Side-chain changes in an antibody Fv against a single-stranded DNA-binding protein

The target was a single-stranded DNA-binding protein from Betaproteobacteria, or possibly one domain of it. The site was a set of strands bearing aromatic residues and several arginines, together with neighboring loops, one of them partly acidic.

Target sequence: MITALVTGKLAALAQSRSDGPSGRPFVTARLQVRQDAGDFVAVFASAADPAVMRTLLEAEPGATLTLGGELVASVWMPEDGSPVRPSLRLHADQVTVLRPSRRRVRQLREKGEVSS

Starting Fv: VH: QVQLVQSGAEVKKPGASVKVSCKASGYTFTNNAINWVRQAPGQGLEWMGWINPKEGRTNYAQKVQGRVTMTADTSTSTAYMDLRSLRSDDTAVYYCARPYSPYALTEGDNEDVWGQGTTVTVSS VL: DIVMTQTPLSLSVTPGQPASISCKSSQSLLDDFYIETLYWYLQKPGQPPQLLIYEASNRASGVPDRFSGSGSGTDFTLKISRVEAEDVGIYYCMQLRKGSYTFGQGTKVEIK

Predicted structure:
């Protein structure tokens, strides 16, 4: 088992899902994670903990998040013709919002909730 | 900045071939696929295929399978689309594109980028 | 082959009024990573297409928030809450499942 903390930008809105066999709710999210030399790697997160699910669903694209949990790594060939890539799947049981999105910061500034 | 710059307009006769170039700049050319999309006058967008410049893998739309060859020259960061046995219904604007990819390895935000288009006219 | 069907094919809208465009696919567009591989493009007159919505519901950078996308699986919708003159053009949905790309027929949006 690989346990990891992964910090990256939320690339798209997190999505509510239901597990087909069990019907149990979960959330999916994709992070773009910067590596040395300016490259990115995608991390495909899923979460079933209610607090983690709620935090992910409230986040907007561009927010910087740290997710913690079990990491599963493999090799994958994208359907869009992109080069062979790592498949990094994170079963997240922890989340921290490090930086909200620029849109969220603007909303908070308009309400006076973030210092000018 | 990421750019795709295409070769100039072409006028061809039926039965000829055309080779359109697409020069990429502002990113690592081998990190993404290049797509080719065409649009006949007054018509919608039609996907022709993609090329993976790193591995040379291609996938062609069924309608043009057997008549199209897509290649890439990594030393010049240039993709090519060669369409053979031209017919009058191949008259179109031909675009190259690096579409948005959730799997991108490029720096910063992933961008959707299109070339300016290359008009190919096939007339008898 | 995945077939993409847009409705309506033409839409004439009074400025300031809403518009809605439907895109239906012949197969689910959800991939193995739970990504809805559905994209919305606008082609303004004389220009290449430009991305509006990625992954069904996410606005591309610089796209006004009057544009919104929704749907999952096979049924998707693009909404414009208040149509403006600059929104004129042809709207396309596009999918990229199974290693190929397919565009819908396009929806021409005009100002009435």
């Amino acid at each position: 088992m690989i346990t990891a903390l992964v910090t990256g930008k939320l690339a798209a809105l997190a999505q509510s899902r239901s597990d087909g066999p069990s019907g149990r709710p979960f959330v999916t999210a994709r992070l773009q994670v910067r590596q040395d030399a300016g490259d990115f790697v995608a991390v495909f997160a899923s979460a079933a903990d209610p607090a983690v699910m709620r935090t992910l669903l409230e986040a907007e694209p561009g927010a910087t998040l740290t997710l913690g949990g079990e990491l599963v790594a493999s090799v994958w060939m994208p359907e869009d013709g992109s080069p062979v890539r790592p498949s990094l799947r994170l079963h997240a049981d922890q989340v921290t919002v490090l930086r909200p999105s620029r849109r969220r910061v603007r909303q908070l500034r308009e309400k006076g909730e973030v210092s000018s | 900045q990421v750019q795709l710059v295409q070769s100039g307009a072409e006028v061809k006769k039926p039965g000829a071939s055309v080779k359109v170039s697409c020069k990429a700049s502002g990113y690592t050319f081998t990190n993404n696929a290049i797509n080719w999309v065409r649009q006949a006058p007054g018509q919608g967008l039609e996907w022709m295929g993609w090329i993976n410049p790193k591995e040379g893998r291609t996938n062609y739309a069924q309608k043009v399978q057997g008549r199209v060859t897509m290649t890439a020259d990594t030393s010049t960061s240039t993709a090519y689309m060669d369409l053979r046995s031209l017919r009058s219904d191949d008259t179109a604007v031909y675009y190259c594109a690096r579409p948005y990819s959730p799997y991108a390895l490029t720096e910063g935000d992933n961008e959707d980028v299109w070339g300016q288009g290359t008009t190919v006219t096939v007339s008898s | 082959d995945i077939v993409m069907t847009q409705t309506p094919l033409s839409l004439s809208v009074t400025p300031g009024q809403p518009a809605s465009i439907s895109c239906k696919s012949s197969q689910s567009l959800l991939d193995d990573f739970y990504i809805e591989t559905l994209y919305w493009y606008l082609q303004k007159p004389g220009q290449p297409p430009q991305l509006l919505i990625y992954e069904a519901s996410n606005r591309a950078s610089g796209v006004p928030d009057r544009f919104s996308g929704s749907g999952s699986g096979t049924d998707f919708t693009l909404k414009i809450s208040r149509v403006e003159a600059e929104d004129v053009g042809i709207y396309y949905c596009m999918q990229l499942r199974k290693g190929s790309y397919t565009f819908g027929q396009g929806t021409k949006v005009e100002i009435k």

All the structures were computer predictions, and the outcomes were calculated from their interfaces rather than measured. Antibody residues are tagged HC (heavy chain) or LC (light chain) and numbered sequentially along each chain, while untagged residues belong to the target. Each design was built on and compared with the template, meaning the best design up to that point.

Design 1. Applied to the starting template, HC Asn52Val/HC Gly108Phe/LC Asn58Val was predicted to be binding-neutral. HC Asn52 had hydrogen bonded to the backbone of Gly81, whereas valine, which has no polar side-chain atoms, rested against Gly81 and Pro83. LC Asn58 had lain along Ala12 and Leu13 and bonded to the Leu13 backbone, and valine there made no lasting contact. HC position 108 stayed off the target either way. Gains elsewhere, including a backbone bond from LC Gly99 to Glu79, may have offset the losses. The template was kept.

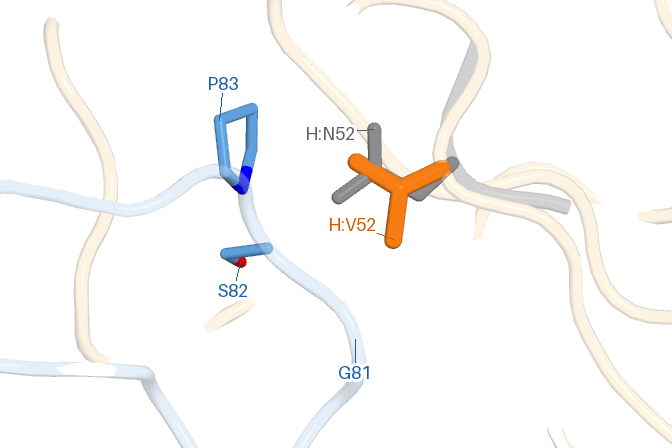
HC Asn52Val beside Gly81, Ser82 and Pro83, with the old side chain in gray, the new one in orange and target residues in blue. Dashes in these pictures mark polar contacts in a single prediction; only those that persist from model to model count as bonds in the text.

Design 2. The computed effect of HC Glu55Pro on binding was neutral. The glutamate had only grazed Pro83 and Val84, and the proline did not engage the target. Nearby, HC Lys54 came off Pro83 and HC Arg57 lost its bond to the Ser82 backbone. This edge of CDR-H2 appeared to have some slack, and the change was not kept.

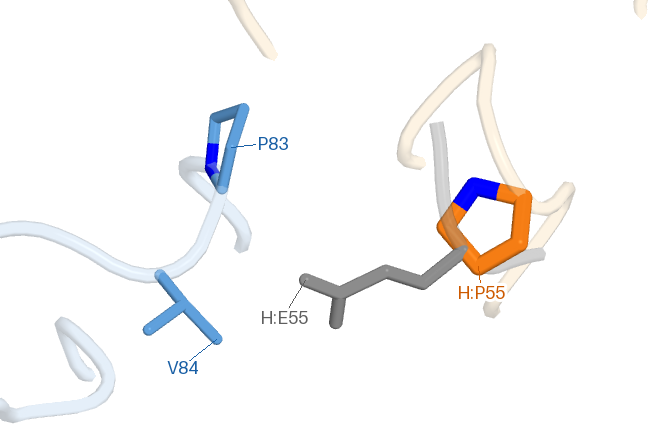
HC Glu55Pro with Pro83 and Val84.

Design 3. The HC Ala33Ile variant's predicted affinity was about the same as the template's. Both side chains sat against Gly81. With isoleucine present, HC Asn52 reached Pro83 and HC Arg57 bonded to the Gly81 backbone. There was evidently room for a branched residue here, but filling it brought no clear benefit, so alanine stayed.

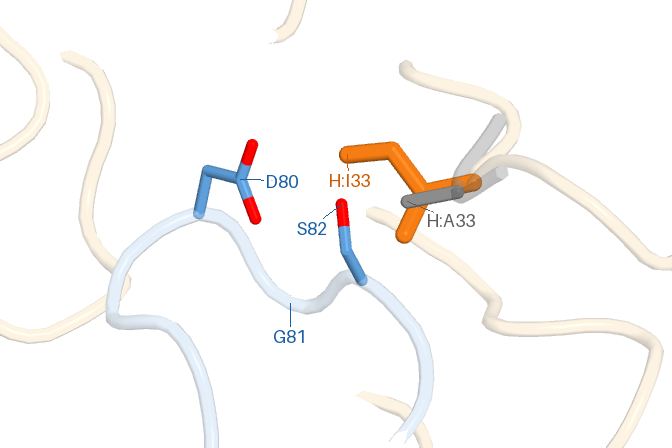
HC Ala33Ile with Asp80, Gly81 and Ser82.

Design 4. Modelled binding after HC Pro102Glu was on par with that of the template. The proline had leaned on Arg30 and hydrogen bonded to it through the backbone. Glutamate kept the packing but lost the bond, while HC Tyr103 gained one to Trp76. An acid beside an arginine looks attractive on paper, but no salt bridge formed, and the template stood.

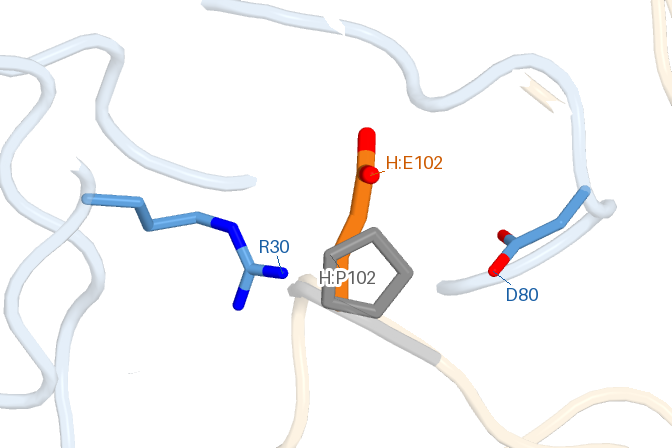
HC Pro102Glu with Arg30 and Asp80.

Design 5. Applied to the template, HC Thr106Asp/LC Phe33Leu/LC Ile35Val made little difference to predicted binding. LC Phe33 had covered Phe44, Trp76, Ser87 and Arg89, and the smaller leucine held on to just the aromatic residues. The other changes were marginal: HC Asp106 skimmed Gln32 as well as Phe40, and LC Val35 still brushed Phe44 but no longer Arg30. Hydrophobic cover of Phe44 and Trp76 may therefore be the main job of LC position 33. Nothing was carried forward.

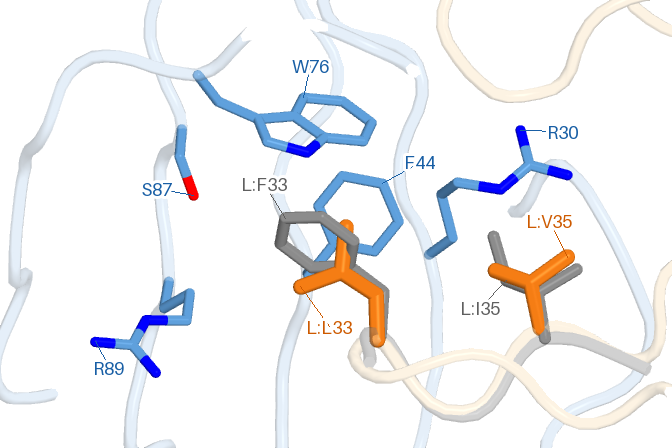
LC Phe33Leu/LC Ile35Val with Arg30, Phe44, Trp76, Ser87 and Arg89.

Design 6. The predicted effect of HC Asn110Trp/LC Phe33Arg/LC Ile35Pro was strongly detrimental. LC Arg33 left Phe44 and Trp76 and lay against Arg89, a like charge. LC Tyr34 shifted onto the vacated aromatics, abandoning Phe26 and Thr28. LC Pro35 made the same faint contacts as isoleucine, though it may have constrained the loop. HC Trp110 settled on Gln32, which asparagine had scarcely reached. Disruption of CDR-L1 was a plausible cause, but no single change could be blamed, and all were dropped.

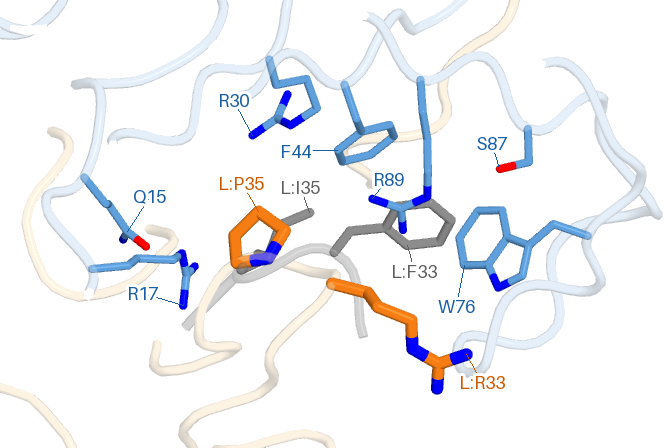
LC Phe33Arg/LC Ile35Pro with target residues including Phe44, Trp76 and Arg89.

Design 7. The HC Asn31Asp variant's affinity was predicted to be higher than the template's. Both residues hydrogen bonded to Arg85 through their backbone, so the contacts did not account for the gain. One reasonable inference is that a negative charge near Arg85 helped at longer range, without forming a salt bridge. This design became the template.

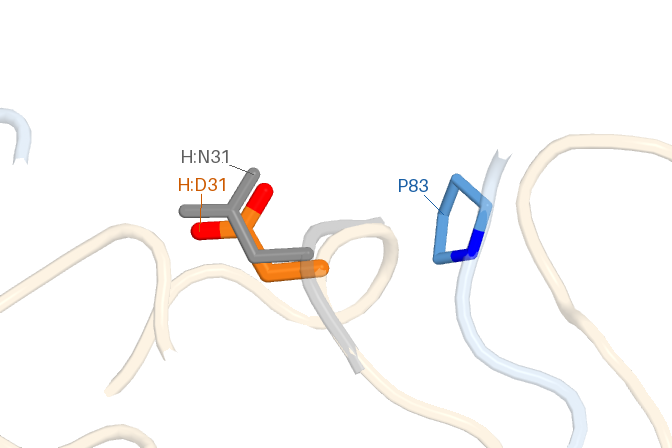
HC Asn31Asp with Pro83.

Design 8. Predicted binding after HC Tyr103Trp/HC Ala104Gly/LC Glu36Asn was worse than that of the template. Like the tyrosine, HC Trp103 packed against Phe44, Trp76 and Pro78 and kept a backbone bond to Arg85, but its packing moved from Asp80 to Arg85. HC Gly104 gave up only a faint touch on Gln32, and the neighboring HC Pro102 lost its bond to Arg30. LC Glu36 had formed a salt bridge with Arg17, which the shorter, neutral asparagine could not replace. That was the most obvious loss, although it was not tested alone. The template stayed.

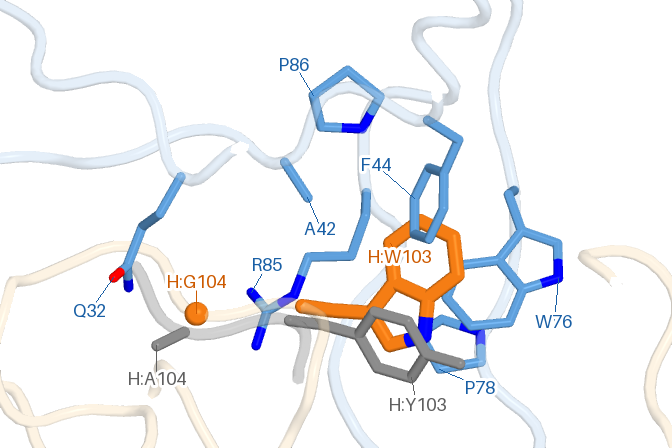
HC Tyr103Trp/HC Ala104Gly with target residues including Phe44, Trp76, Pro78 and Arg85.

Design 9. On the same template, HC Leu105Val/HC Thr106His/LC Asp32Tyr came out binding-neutral in the prediction. HC Val105 preserved leucine's backbone pairing with Phe40 and its packing on Arg85. HC His106 lay against Asp39 and hydrogen bonded to it, where threonine had hardly made contact. LC Tyr32 removed an acid from beside Glu79 and rested on Arg89. However, LC Tyr34 lost its backbone bond to Arg17 and LC Asp65 its salt bridge with the target's Arg103, perhaps cancelling those gains. The design was not adopted.

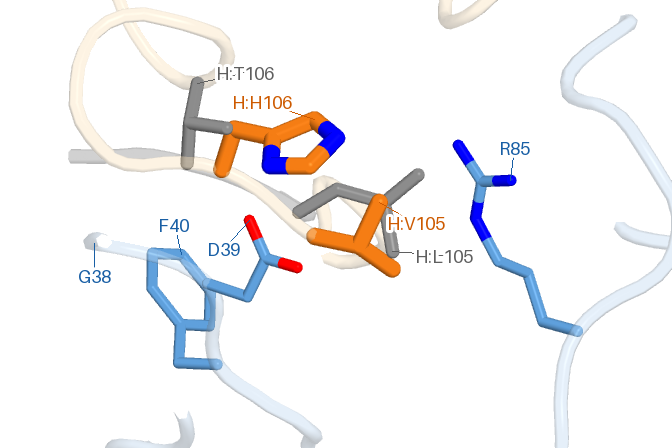
HC Leu105Val/HC Thr106His with Gly38, Asp39, Phe40 and Arg85.

Design 10. The effect of HC Asp112Ala/LC Phe33Tyr/LC Tyr34Phe on modelled binding was detrimental. LC Tyr33 stayed on Phe44, Trp76 and Arg89 and added a hydrogen bond to Ser87. LC Phe34 reproduced the tyrosine's contacts with Arg17, Phe26 and Thr28, and HC position 112 was out of contact before and after. These local contacts did not explain the decline. Farther away, LC Asn58 slipped off Leu13 and the LC Asp65 salt bridge was again lost. The changes were discarded.

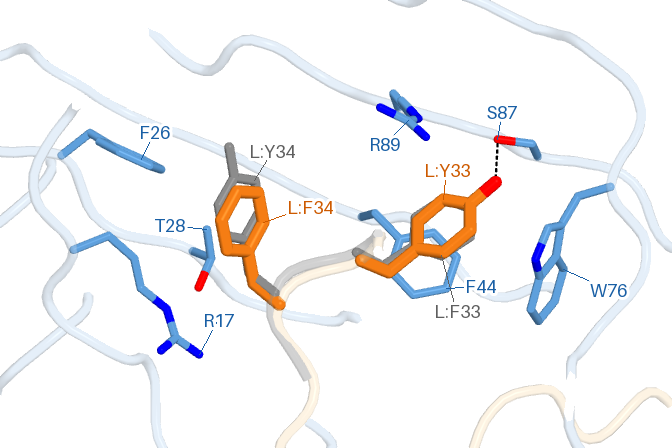
LC Phe33Tyr/LC Tyr34Phe with target residues including Arg17, Phe26, Phe44, Trp76 and Ser87.

Design 11. The HC Asp31Ala/HC Tyr103Arg/LC Tyr101Trp variant's computed affinity was far lower than the template's. HC Arg103 lay on Ala42, Phe44 and Trp76 but let go of Pro78 and Asp80, and it put a positive charge close to Arg85. HC Ala31 kept the backbone bond to Arg85 but removed the charge introduced in design 7. LC Trp101 lost the tyrosine's light touch on Asp80, and HC Ser101 switched its bond from Asp80 to Arg85. A poorer charge match and the loss of an aromatic ring could both have contributed. The template was unchanged.

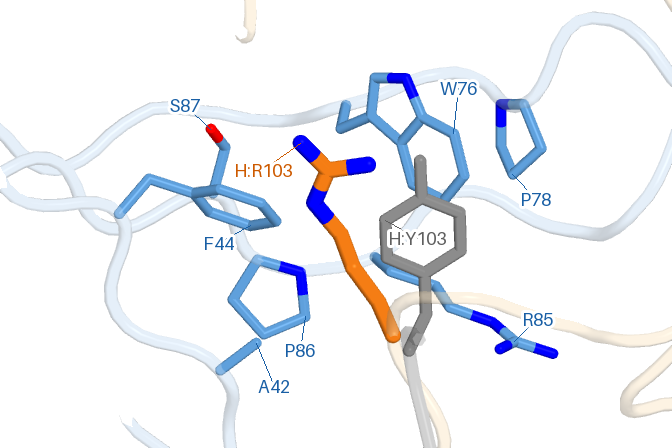
HC Tyr103Arg with target residues including Ala42, Phe44, Trp76, Pro78 and Arg85.

Design 12. Binding after HC Tyr103Trp/HC Leu105Val/LC Asp32Tyr was predicted to be better than that of the template. The broad ring of HC Trp103 spanned Phe44, Trp76, Pro78 and Arg85, and HC Val105 retained the backbone pairing with Phe40. LC Tyr32 again removed the like charge near Glu79, this time settling on Trp76. HC Ser101 gained a bond to Ser82, while HC Pro102 lost its bond to Arg30. Each change had appeared in design 8 or 9 without a gain, so the combination seemed to matter, perhaps because it surrounded Trp76 with rings while leaving LC Glu36 intact. It became the template.

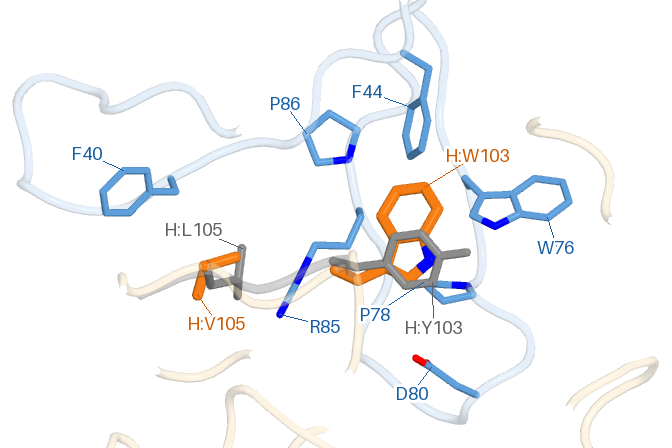
HC Tyr103Trp/HC Leu105Val with target residues including Phe40, Phe44, Trp76, Pro78 and Arg85.

Design 13. Applied to the new template, LC Asp31Asn strongly disfavored predicted binding. Neither residue made lasting contact with the target, and LC Asn58 coming off Ala12 seemed too little to explain such a drop. The aspartate may have supported the shape of CDR-L1 or complemented the site's arginines from a distance, but both ideas are conjecture. It was retained.

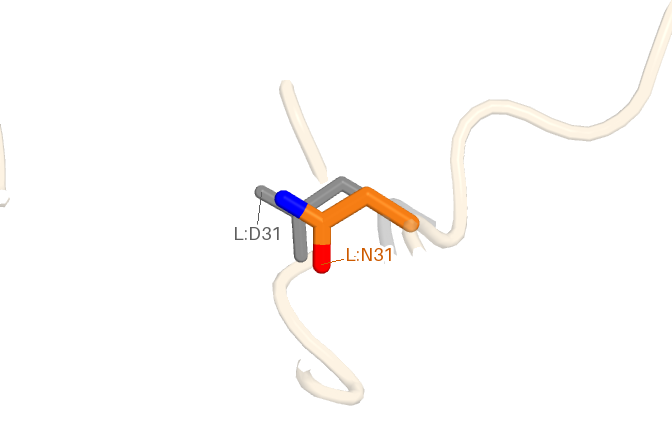
LC Asp31Asn, with no target residue near enough to draw.

Design 14. The predicted effect of HC Pro102Thr/HC Ala104Gly/HC Thr106His was favorable. HC Thr102 kept proline's contact with Arg30 and extended it to Phe44. HC His106 packed against Asp39, where threonine had merely brushed Phe40. HC Gly104 lost a slight contact with Gln32, but together with the removal of proline it may have let CDR-H3 settle more closely. The individual contributions were not separated, and all three changes went into the template.

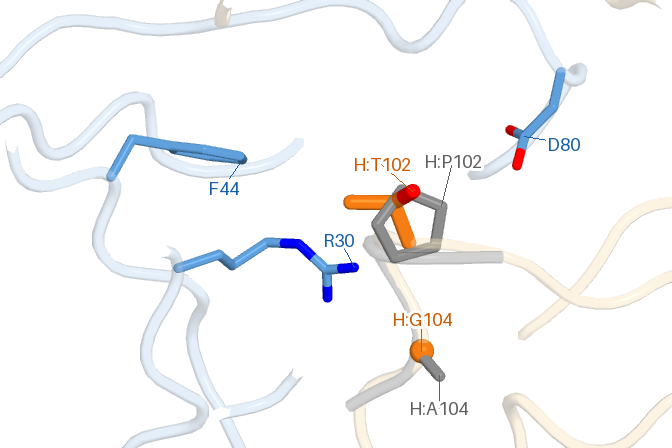
HC Pro102Thr/HC Ala104Gly with Arg30, Phe44 and Asp80.

Design 15. The LC Arg59Ile variant's modelled affinity was essentially the same as the template's. In the starting design this arginine had been near the target's Arg103, a possible repulsion. In the current template it had no persistent contact, and neither did isoleucine, so there was probably little to relieve. Arginine stayed.

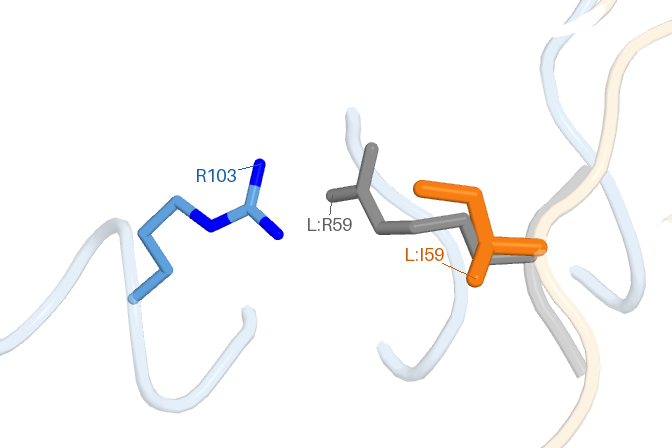
LC Arg59Ile with the target's Arg103.

Design 16. Computed binding after LC Ser100Leu was on par with that of the template. Neither side chain engaged the target, and HC Trp50 lost its contact with Asp80 at no evident cost. The added hydrophobic bulk apparently had nothing on the target to pack against, and it was not kept.

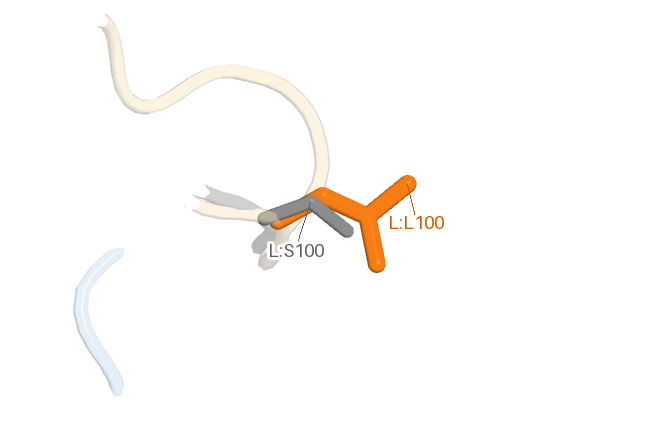
LC Ser100Leu, with no target residue within drawing range.

The best overall was design 14, which carried HC Asn31Asp/Pro102Thr/Tyr103Trp/Ala104Gly/Leu105Val/Thr106His and LC Asp32Tyr. It was predicted to bind far better than the starting Fv, and its interface was modelled with confidence.

Final Fv: VH: QVQLVQSGAEVKKPGASVKVSCKASGYTFTDNAINWVRQAPGQGLEWMGWINPKEGRTNYAQKVQGRVTMTADTSTSTAYMDLRSLRSDDTAVYYCARPYSTWGVHEGDNEDVWGQGTTVTVSS VL: DIVMTQTPLSLSVTPGQPASISCKSSQSLLDYFYIETLYWYLQKPGQPPQLLIYEASNRASGVPDRFSGSGSGTDFTLKISRVEAEDVGIYYCMQLRKGSYTFGQGTKVEIK

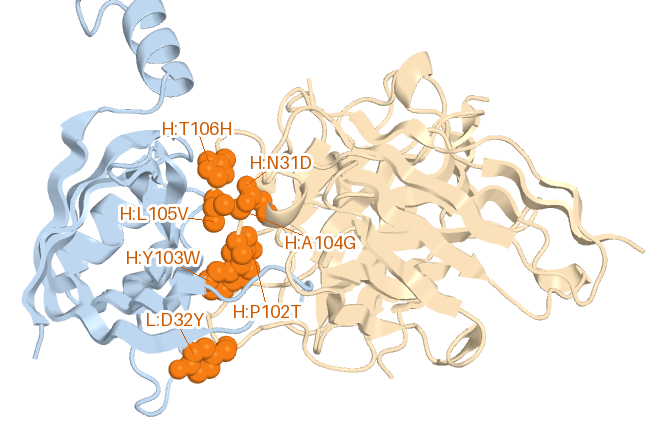
The whole final complex, with the target in pale blue, the Fv in pale orange and the side chains that differ from the start as orange spheres.

The predictions favored hydrophobic, mostly aromatic cover for Phe44 and Trp76, supplied by HC Trp103, LC Tyr32 and LC Phe33, with LC Tyr34 on Phe26 and Thr28. Around that core, the best design met the target's arginines with acids: LC Glu36 at Arg17, LC Glu55 at Arg30 and HC Glu107 at Arg34. The acidic loop was held by LC Arg97 at Glu79 and HC Ser101 at Asp80. In CDR-H3, the favored combination was threonine at HC 102, glycine at HC 104, valine at HC 105 pairing through its backbone with Phe40, and histidine at HC 106 against Asp39.

The clearest single-change lesson was that the predictions preferred aspartate to asparagine at both HC 31 and LC 31, although neither formed a salt bridge with the target. They argued against arginine at HC 103 or LC 33 and against removing LC Glu36, with the caveat that these were tried only alongside other changes. Extra hydrophobic bulk at HC 33 or LC 100 offered no predicted advantage.